Side-chain edits in a minibinder against a hemerythrin-like protein

The target was a hemerythrin-like domain-containing protein from Sphingopyxis.

Target sequence: MHIAGETRRLRDEHTALATLSHYLLDLVAAPEPPRPTEIEAVRGLFHDTLVRHLKCEDWALYPRLRDSGDPALADLAQLFVAEIGTLADEYARYDGLWPTGRIAAEWPRFRRETRAILAALRRRMAREERELYPVAE

Starting binder: DDRAERLIKVIRFFLDRLPDYLDDESRERLEKILDKVRENPGNDDDVYKEYLRELIRIMAKARKKNKKKR

Here is the predicted structure of the unmutated complex.
């Protein structure tokens, strides 16, 4: 079983998501909206990367921990699965609420909500790297 | 903290893990950015941000092009 190879992939995905998040945070730090294409470009790439990351966890990481034969690992996986479902729903709601045409019209709200969802995702990724990935290696 | 090392990892990640919408032209452009980062790591914020902007622009164009094929 190569759980360690999967955690290296998951950490690489976290690096990409963090880099895209910092870029998006820089864009929303401006008091005026940037060109819509810049926001759309980074959000689309972030979306695709996040969806791929969540699928990797769902299909590769969590099942292996559940089926490892170690009840402590199965309990830990179950805890993280229960918590990620809520965050994934929050992200999907955020993404659906902010089509490109709405962003400039409600720039201050978009800035606040973008900062909030990215902070929540950052906290989750940090927790995974601190508490989940090390015991899965 | 090594931003250049992280940027190299991100470019390699996109080349290796998100191939669905990368054609040969996009791959070549990403490889050129990778070479530029290795030669000039972008310790200057402006240089780093330009590498990242170019990376995102290439990936967005490739993503949009792939969606048109569907």
């Amino acid at each position: 079983m190569h759980i360690a190879g999967e955690t290296r992939r998951l950490r690489d995905e976290h690096t990409a998501l963090a880099t895209l998040s910092h870029y998006l945070l820089d864009l929303v730090a401006a008091p005026e909206p940037p060109r819509p294409t810049e926001i759309e470009a980074v959000r689309g790439l972030f979306h695709d990367t996040l969806v791929r990351h969540l699928k990797c966890e769902d299909w590769a990481l969590y099942p292996r921990l559940r089926d490892s034969g170690d009840p402590a690992l199965a309990d830990l996986a179950q805890l993280f699965v229960a918590e990620i479902g809520t965050l994934a729903d929050e992200y999907a709601r955020y993404d659906g609420l902010w089509p490109t045409g709405r962003i400039a019209a409600e720039w201050p709200r978009f800035r606040r909500e973008t900062r909030a969802i990215l902070a929540a995702l950052r906290r989750r990724m940090a927790r995974e790297e601190r508490e989940l990935y090390p015991v899965a290696e | 903290d090594d931003r250049a090392e992280r940027l190299i990892k991100v470019i390699r990640f996109f080349l290796d893990r998100l191939p669905d919408y990368l054609d040969d032209e996009s791959r070549e452009r990403l490889e050129k950015i990778l070479d530029k980062v290795r030669e000039n790591p972008g310790n200057d914020d402006d240089v780093y941000k330009e590498y990242l902007r170019e990376l995102i622009r290439i990936m967005a164009k490739a993503r949009k092009k792939n969606k048109k094929k569907r």

All structures and changes in binding described here were computed, and none was measured.

Arg63→Ala was predicted to impair binding severely relative to the starting binder, the first reference. Arg63, in the binder's third helix, had lain against the target's Gly44 and formed a salt bridge with its Asp48. Alanine has neither the reach nor the charge for this, and no reliable complex was obtained.

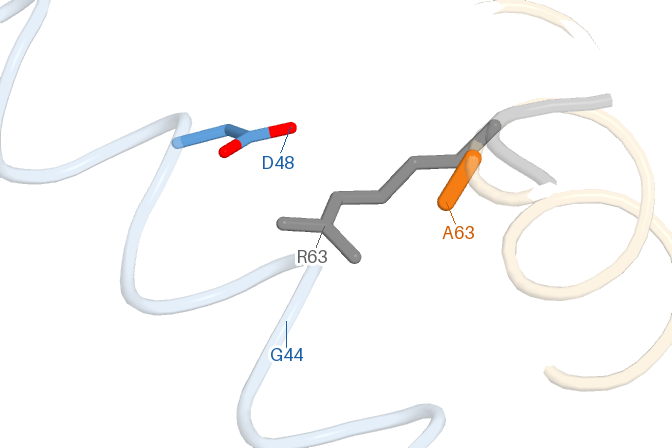
Arg63→Ala overlaid on the reference pose near target Gly44 and Asp48, with the old side chain gray, the new one orange and target residues blue. In every panel, a dashed line is a polar contact in that particular model; some don't hold up in repeat predictions, and the text doesn't count them.

Predicted binding under Val10→Gly, Phe14→Leu, Arg17→Ala and Arg53→Tyr was greatly impaired. In the binder's first helix, Val10 had covered the target's Thr15, Ala16 and Thr19, Phe14 its Leu45, and Arg17 its Arg9, while Arg53 in the third helix only grazed target Tyr23. Smaller side chains may have hollowed out the interface, but the variant had no dependable pose and no edit could be singled out.

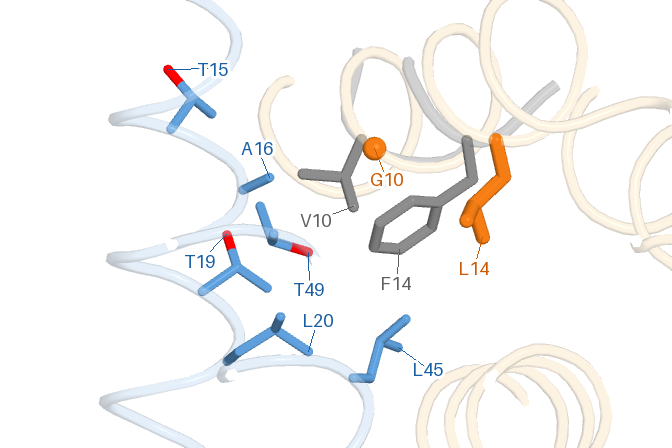
Val10→Gly and Phe14→Leu overlaid on the reference pose near target Thr15, Ala16, Thr19 and Leu45.

The binder bearing Arg63→Asn was predicted to engage the target far less tightly than the reference did, and its placement was uncertain. Asparagine can form hydrogen bonds, but it is short and neutral, so polarity alone apparently could not replace the salt bridge to target Asp48.

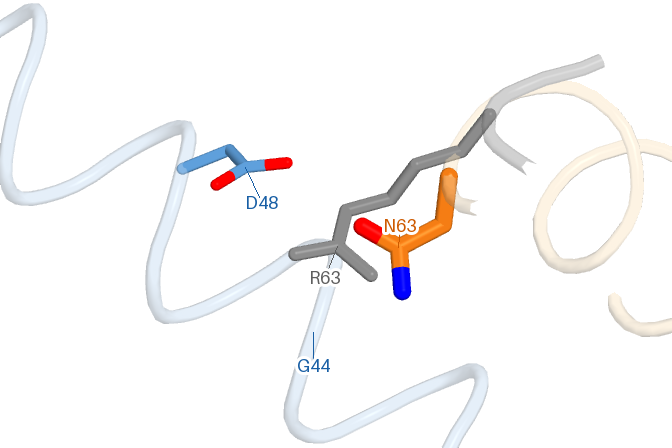
Arg63→Asn beside target Gly44 and Asp48.

Arg17→Asn, Lys49→Phe, Leu52→Ala and Ile56→Trp together were expected to weaken binding greatly, and yielded no credible complex. The binder's Leu52 had rested on target Thr19 and Tyr23, and its Ile56 among target Leu20, Tyr23, Ala41 and Val42. Opening a gap at one position while crowding the next may have spoiled this patch, although the other edits could have contributed.

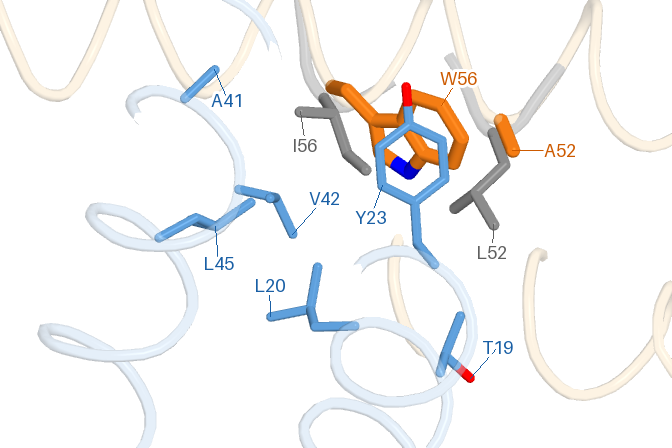
Ile56→Trp and Leu52→Ala overlaid on the reference pose near target Leu20, Tyr23, Ala41 and Val42.

Under Arg53→Asn, computed binding was sharply impaired, with no trustworthy pose. The binder's Arg53 had scarcely reached target Tyr23, so the contacts did not explain the result. Asparagine is a poor helix former and may have unsettled the third helix.

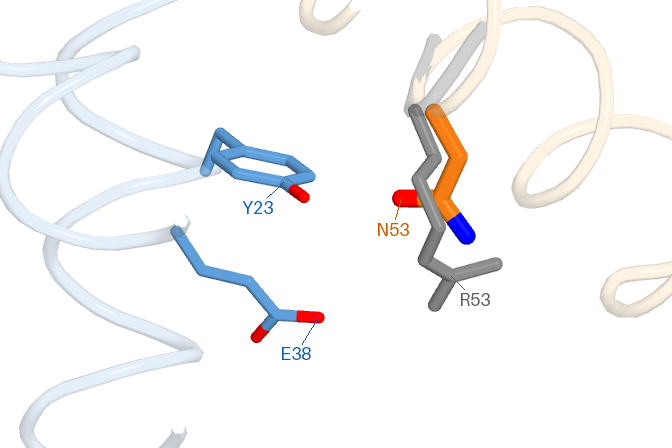
Arg53→Asn overlaid on the reference pose near target Tyr23 and Glu38.

The variant with Val10→Lys, Phe13→Met, Lys49→Ser and Leu52→Tyr was expected to hold the target much less tightly than the reference. It could not be placed reliably. The binder's Phe13 had lain against target Glu13, Ala16 and Thr49. Losing that ring, or burying a charge at binder position 10, could have been costly, but these effects were not separated from the rest.

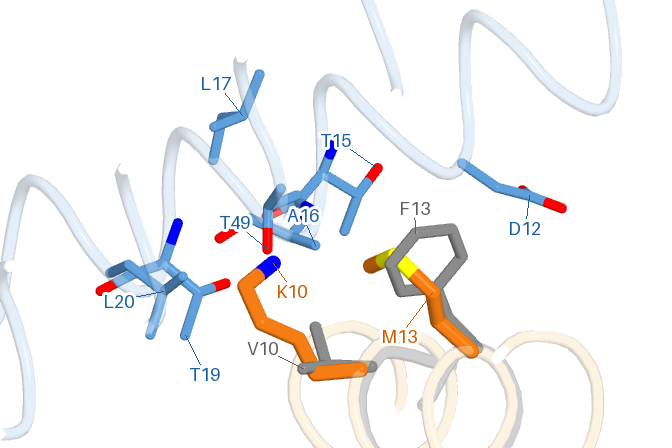
Val10→Lys and Phe13→Met overlaid on the reference pose near target Thr15, Ala16, Thr19 and Thr49.

Arg63→Leu was predicted to impair binding substantially. The leucine met target Leu45 and Asp48, but the salt bridge and the Gly44 contact disappeared, and binder Arg6 came away from target Thr15. Taken with alanine and asparagine, this suggested that position 63 needed a long, positively charged side chain.

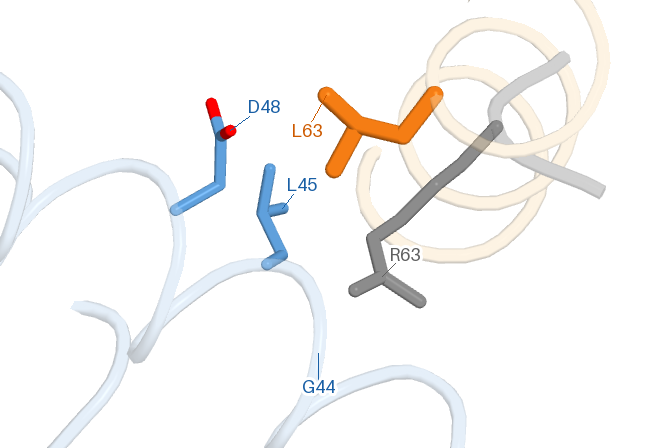
Arg63→Leu beside target Gly44, Leu45 and Asp48.

Predicted binding under Arg17→Glu was improved. At the end of the binder's first helix, Arg17 had placed a positive charge close to the target's Arg9. Glutamate formed salt bridges with both Arg9 and Arg52 of the target and kept the backbone hydrogen bond to Arg52, so repulsion had apparently become attraction. The binder's Tyr21, in the following loop, also settled against target Asp48, to which it was already hydrogen bonded. This variant became the reference.

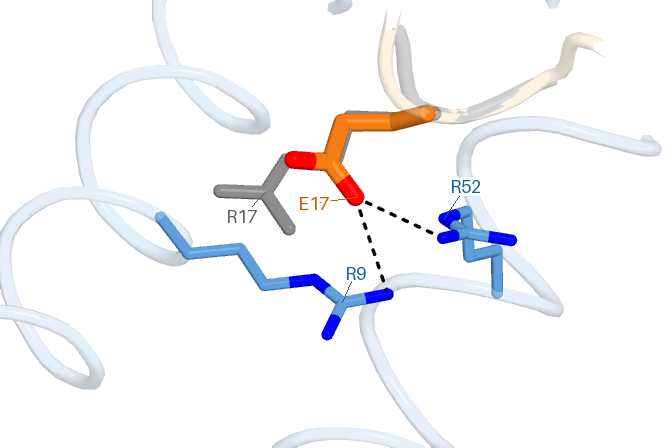
Arg17→Glu beside target Arg9 and Arg52.

The binder bearing Phe14→His, Tyr21→Trp, Leu52→Ile and Arg53→Ile was modelled as engaging the target far less tightly than the new reference, and lacked a dependable pose. Tryptophan removed the hydroxyl with which binder Tyr21 could bond to target Asp48, histidine offered a more polar ring to target Leu45, and the isoleucines added branching close to the helix backbone. Any of these might have mattered.

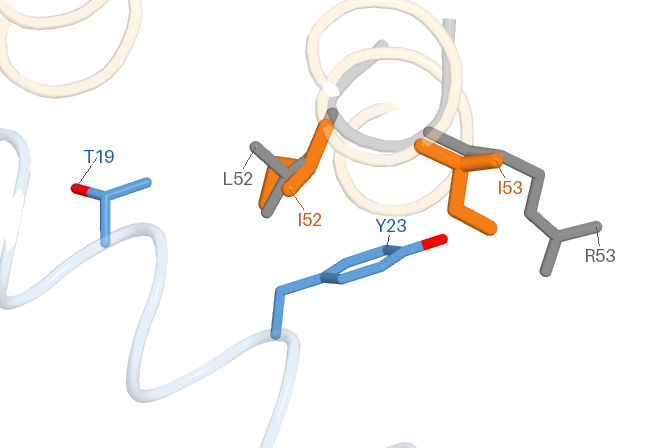
Leu52→Ile and Arg53→Ile overlaid on the reference pose near target Thr19 and Tyr23.

Asp1→Met, Arg6→Ser, Val10→Leu and Leu52→Met together were predicted to improve binding. The binder's Asp1 had made no steady contact, whereas Met1 lay on target Thr15, which positions 6 and 10 now left. Ser6 only brushed target Thr19. Leu10 retained target Ala16 and Thr19 and extended to Leu20, while Met52 kept the contacts with Thr19 and Tyr23. Elsewhere, binder Ile56 moved from target Leu20 to Leu45, Phe14 drew back from Leu45, and Tyr21 lost its packing against Asp48 but kept the hydrogen bond. The nonpolar surfaces may have fitted better after this rearrangement, although no single edit could be credited. All four were carried into the reference.

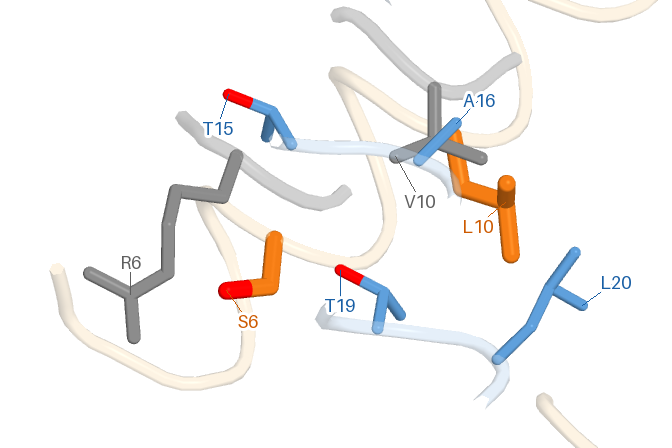
Val10→Leu and Arg6→Ser beside target Thr15, Ala16, Thr19 and Leu20.

Under Met59→Phe, computed binding was impaired. The ring, in the binder's third helix, touched target Leu45 as methionine had, but binder Ile56 lost its contact with that leucine while Phe14 regained one. A rigid ring probably suited this shared space less well than a flexible chain.

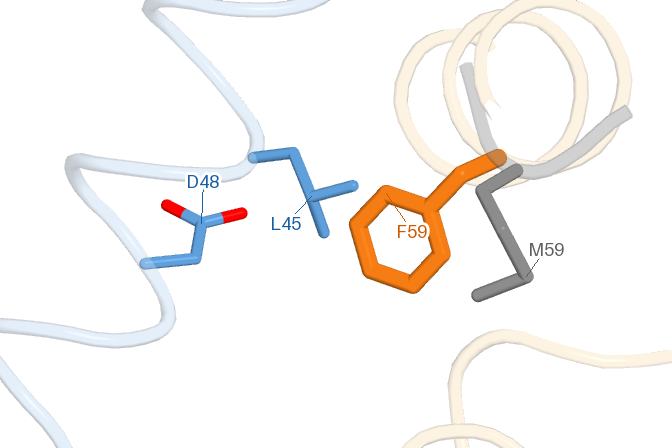
Met59→Phe beside target Leu45 and Asp48.

The binder bearing Lys49→Arg was predicted to engage the target about as tightly as the reference did. Lysine had only skimmed target Tyr23, and arginine skimmed Tyr23 and Asp26. An exchange that preserved charge at the rim of the interface seemed to matter little, and it was not retained.

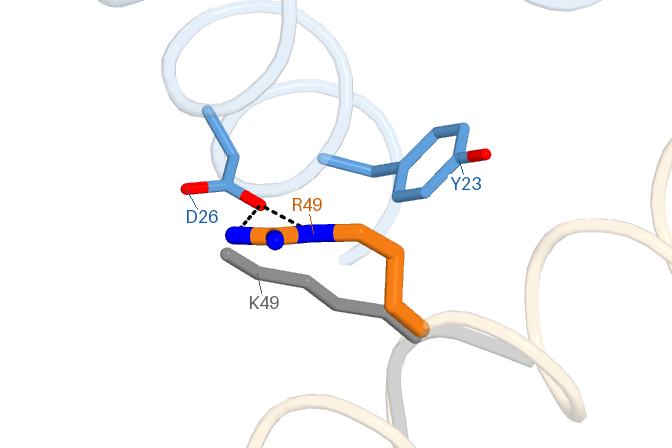
Lys49→Arg beside target Tyr23 and Asp26.

Phe13→Met, Phe14→Tyr, Met52→Tyr and Arg53→Leu caused a large loss of predicted binding, and no convincing complex emerged. The binder gave up its ring against target Glu13, Ala16 and Thr49 and acquired one where Met52 had met Thr19 and Tyr23. Methionine at 13 and tyrosine at 52 had also appeared together in an earlier variant that fared poorly, but neither was tested alone.

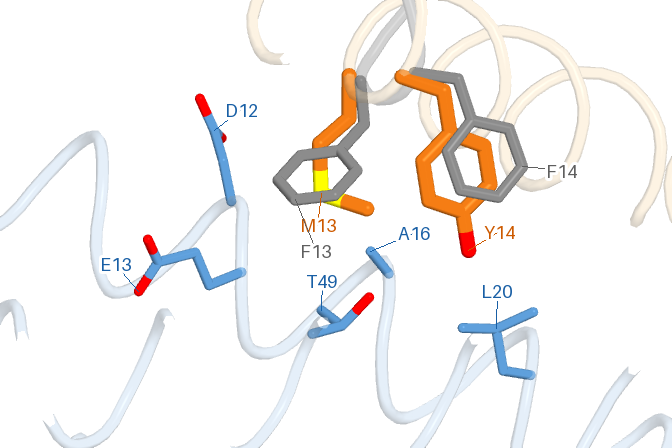
Phe13→Met and Phe14→Tyr overlaid on the reference pose near target Glu13, Ala16, Leu20 and Thr49.

Predicted binding under Met59→Tyr was severely impaired. Tyrosine kept the contact with target Leu45 and added a hydrogen bond to Asp48, and binder Glu17 and Arg53 came to rest against target Arg52 and Glu38, respectively. However, binder Ile56 again lost Leu45, and Arg63 lost a hydrogen bond it made in the reference to the backbone of target Gly44. As with phenylalanine, the ring appeared to disturb its neighbours, and the new contacts did not compensate.

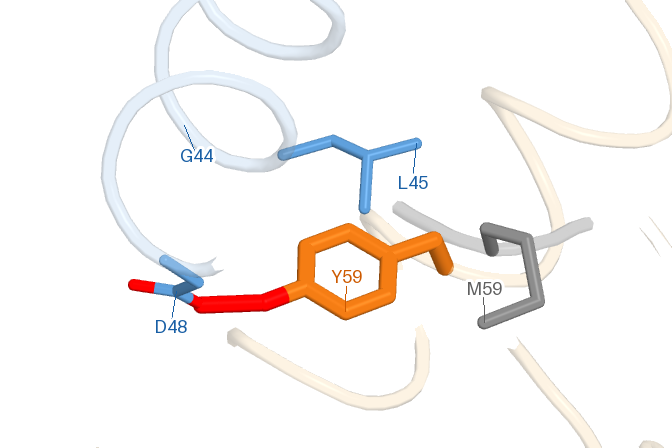
Met59→Tyr beside target Gly44, Leu45 and Asp48.

The binder bearing Phe13→Glu was expected to grip the target much less tightly than the reference. Of the phenylalanine's packing, only that against target Ala16 remained, and the new carboxylate lay near the target's Asp12 and Glu13. Binder Glu17 also lost its backbone hydrogen bond to target Arg52. The charge that suited position 17 was probably repelled just one helical turn away.

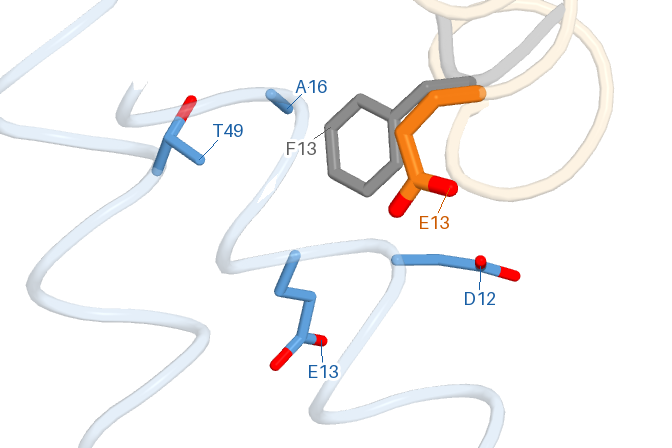
Phe13→Glu beside target Asp12, Glu13, Ala16 and Thr49.

Leu10→Phe, Glu17→Asn, Met52→Leu and Arg63→Pro were predicted to impair binding greatly, and left the pose unresolved. The edits removed the charges that paired with target Arg9 and Asp48, enlarged the side chain facing target Ala16, Thr19 and Leu20, and put a proline in the third helix. The earlier edits at position 63 suggested that losing the arginine could have sufficed.

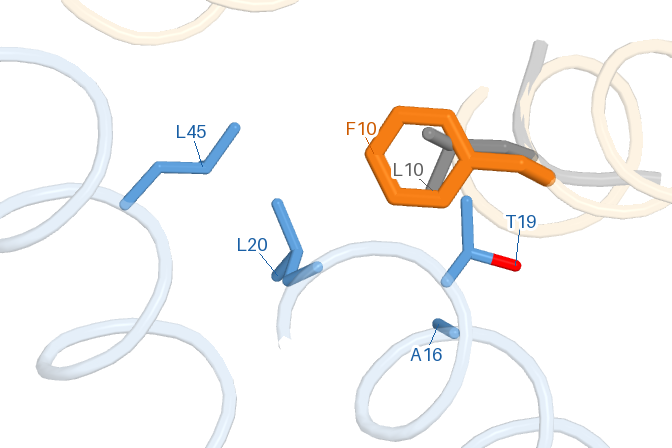
Leu10→Phe beside target Ala16, Thr19, Leu20 and Leu45.

The best design overall therefore carried Asp1→Met, Arg6→Ser, Val10→Leu, Arg17→Glu and Leu52→Met. It was predicted to bind far better than the starting binder, with a confidently modelled interface.

Final binder: MDRAESLIKLIRFFLDELPDYLDDESRERLEKILDKVRENPGNDDDVYKEYMRELIRIMAKARKKNKKKR

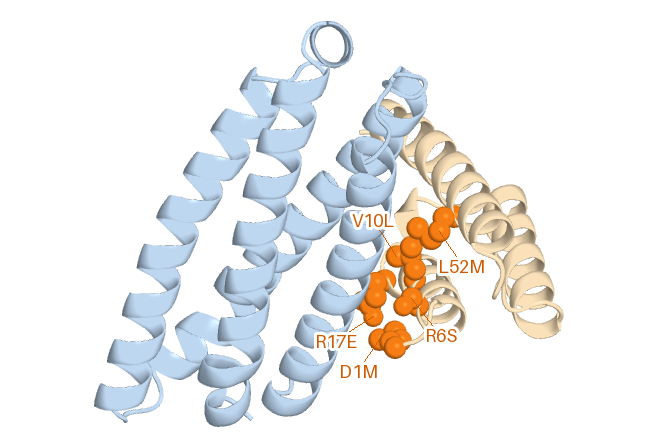
The final complex, with the target pale blue, the binder pale orange and side chains that differ from the start as orange spheres.

The predictions favored a nonpolar centre flanked by complementary charges. On the binder, this meant glutamate at 17 facing the target's Arg9 and Arg52, and arginine at 63 reaching its Asp48 and Gly44. Between them, they favored phenylalanine over glutamate at 13 and flexible methionine at 59 against target Leu45. Leu10, Met52 and Ile56 covered the target surface formed by Ala16, Thr19, Leu20, Tyr23, Ala41, Val42 and Leu45, Met1 met Thr15, and Tyr21 bonded to Asp48, although these choices were never tested singly. Position 49 accepted either lysine or arginine. The predictions argued against short or neutral side chains at 63, aromatic rings at 59, asparagine at 53, and any charge placed beside a like charge on the target.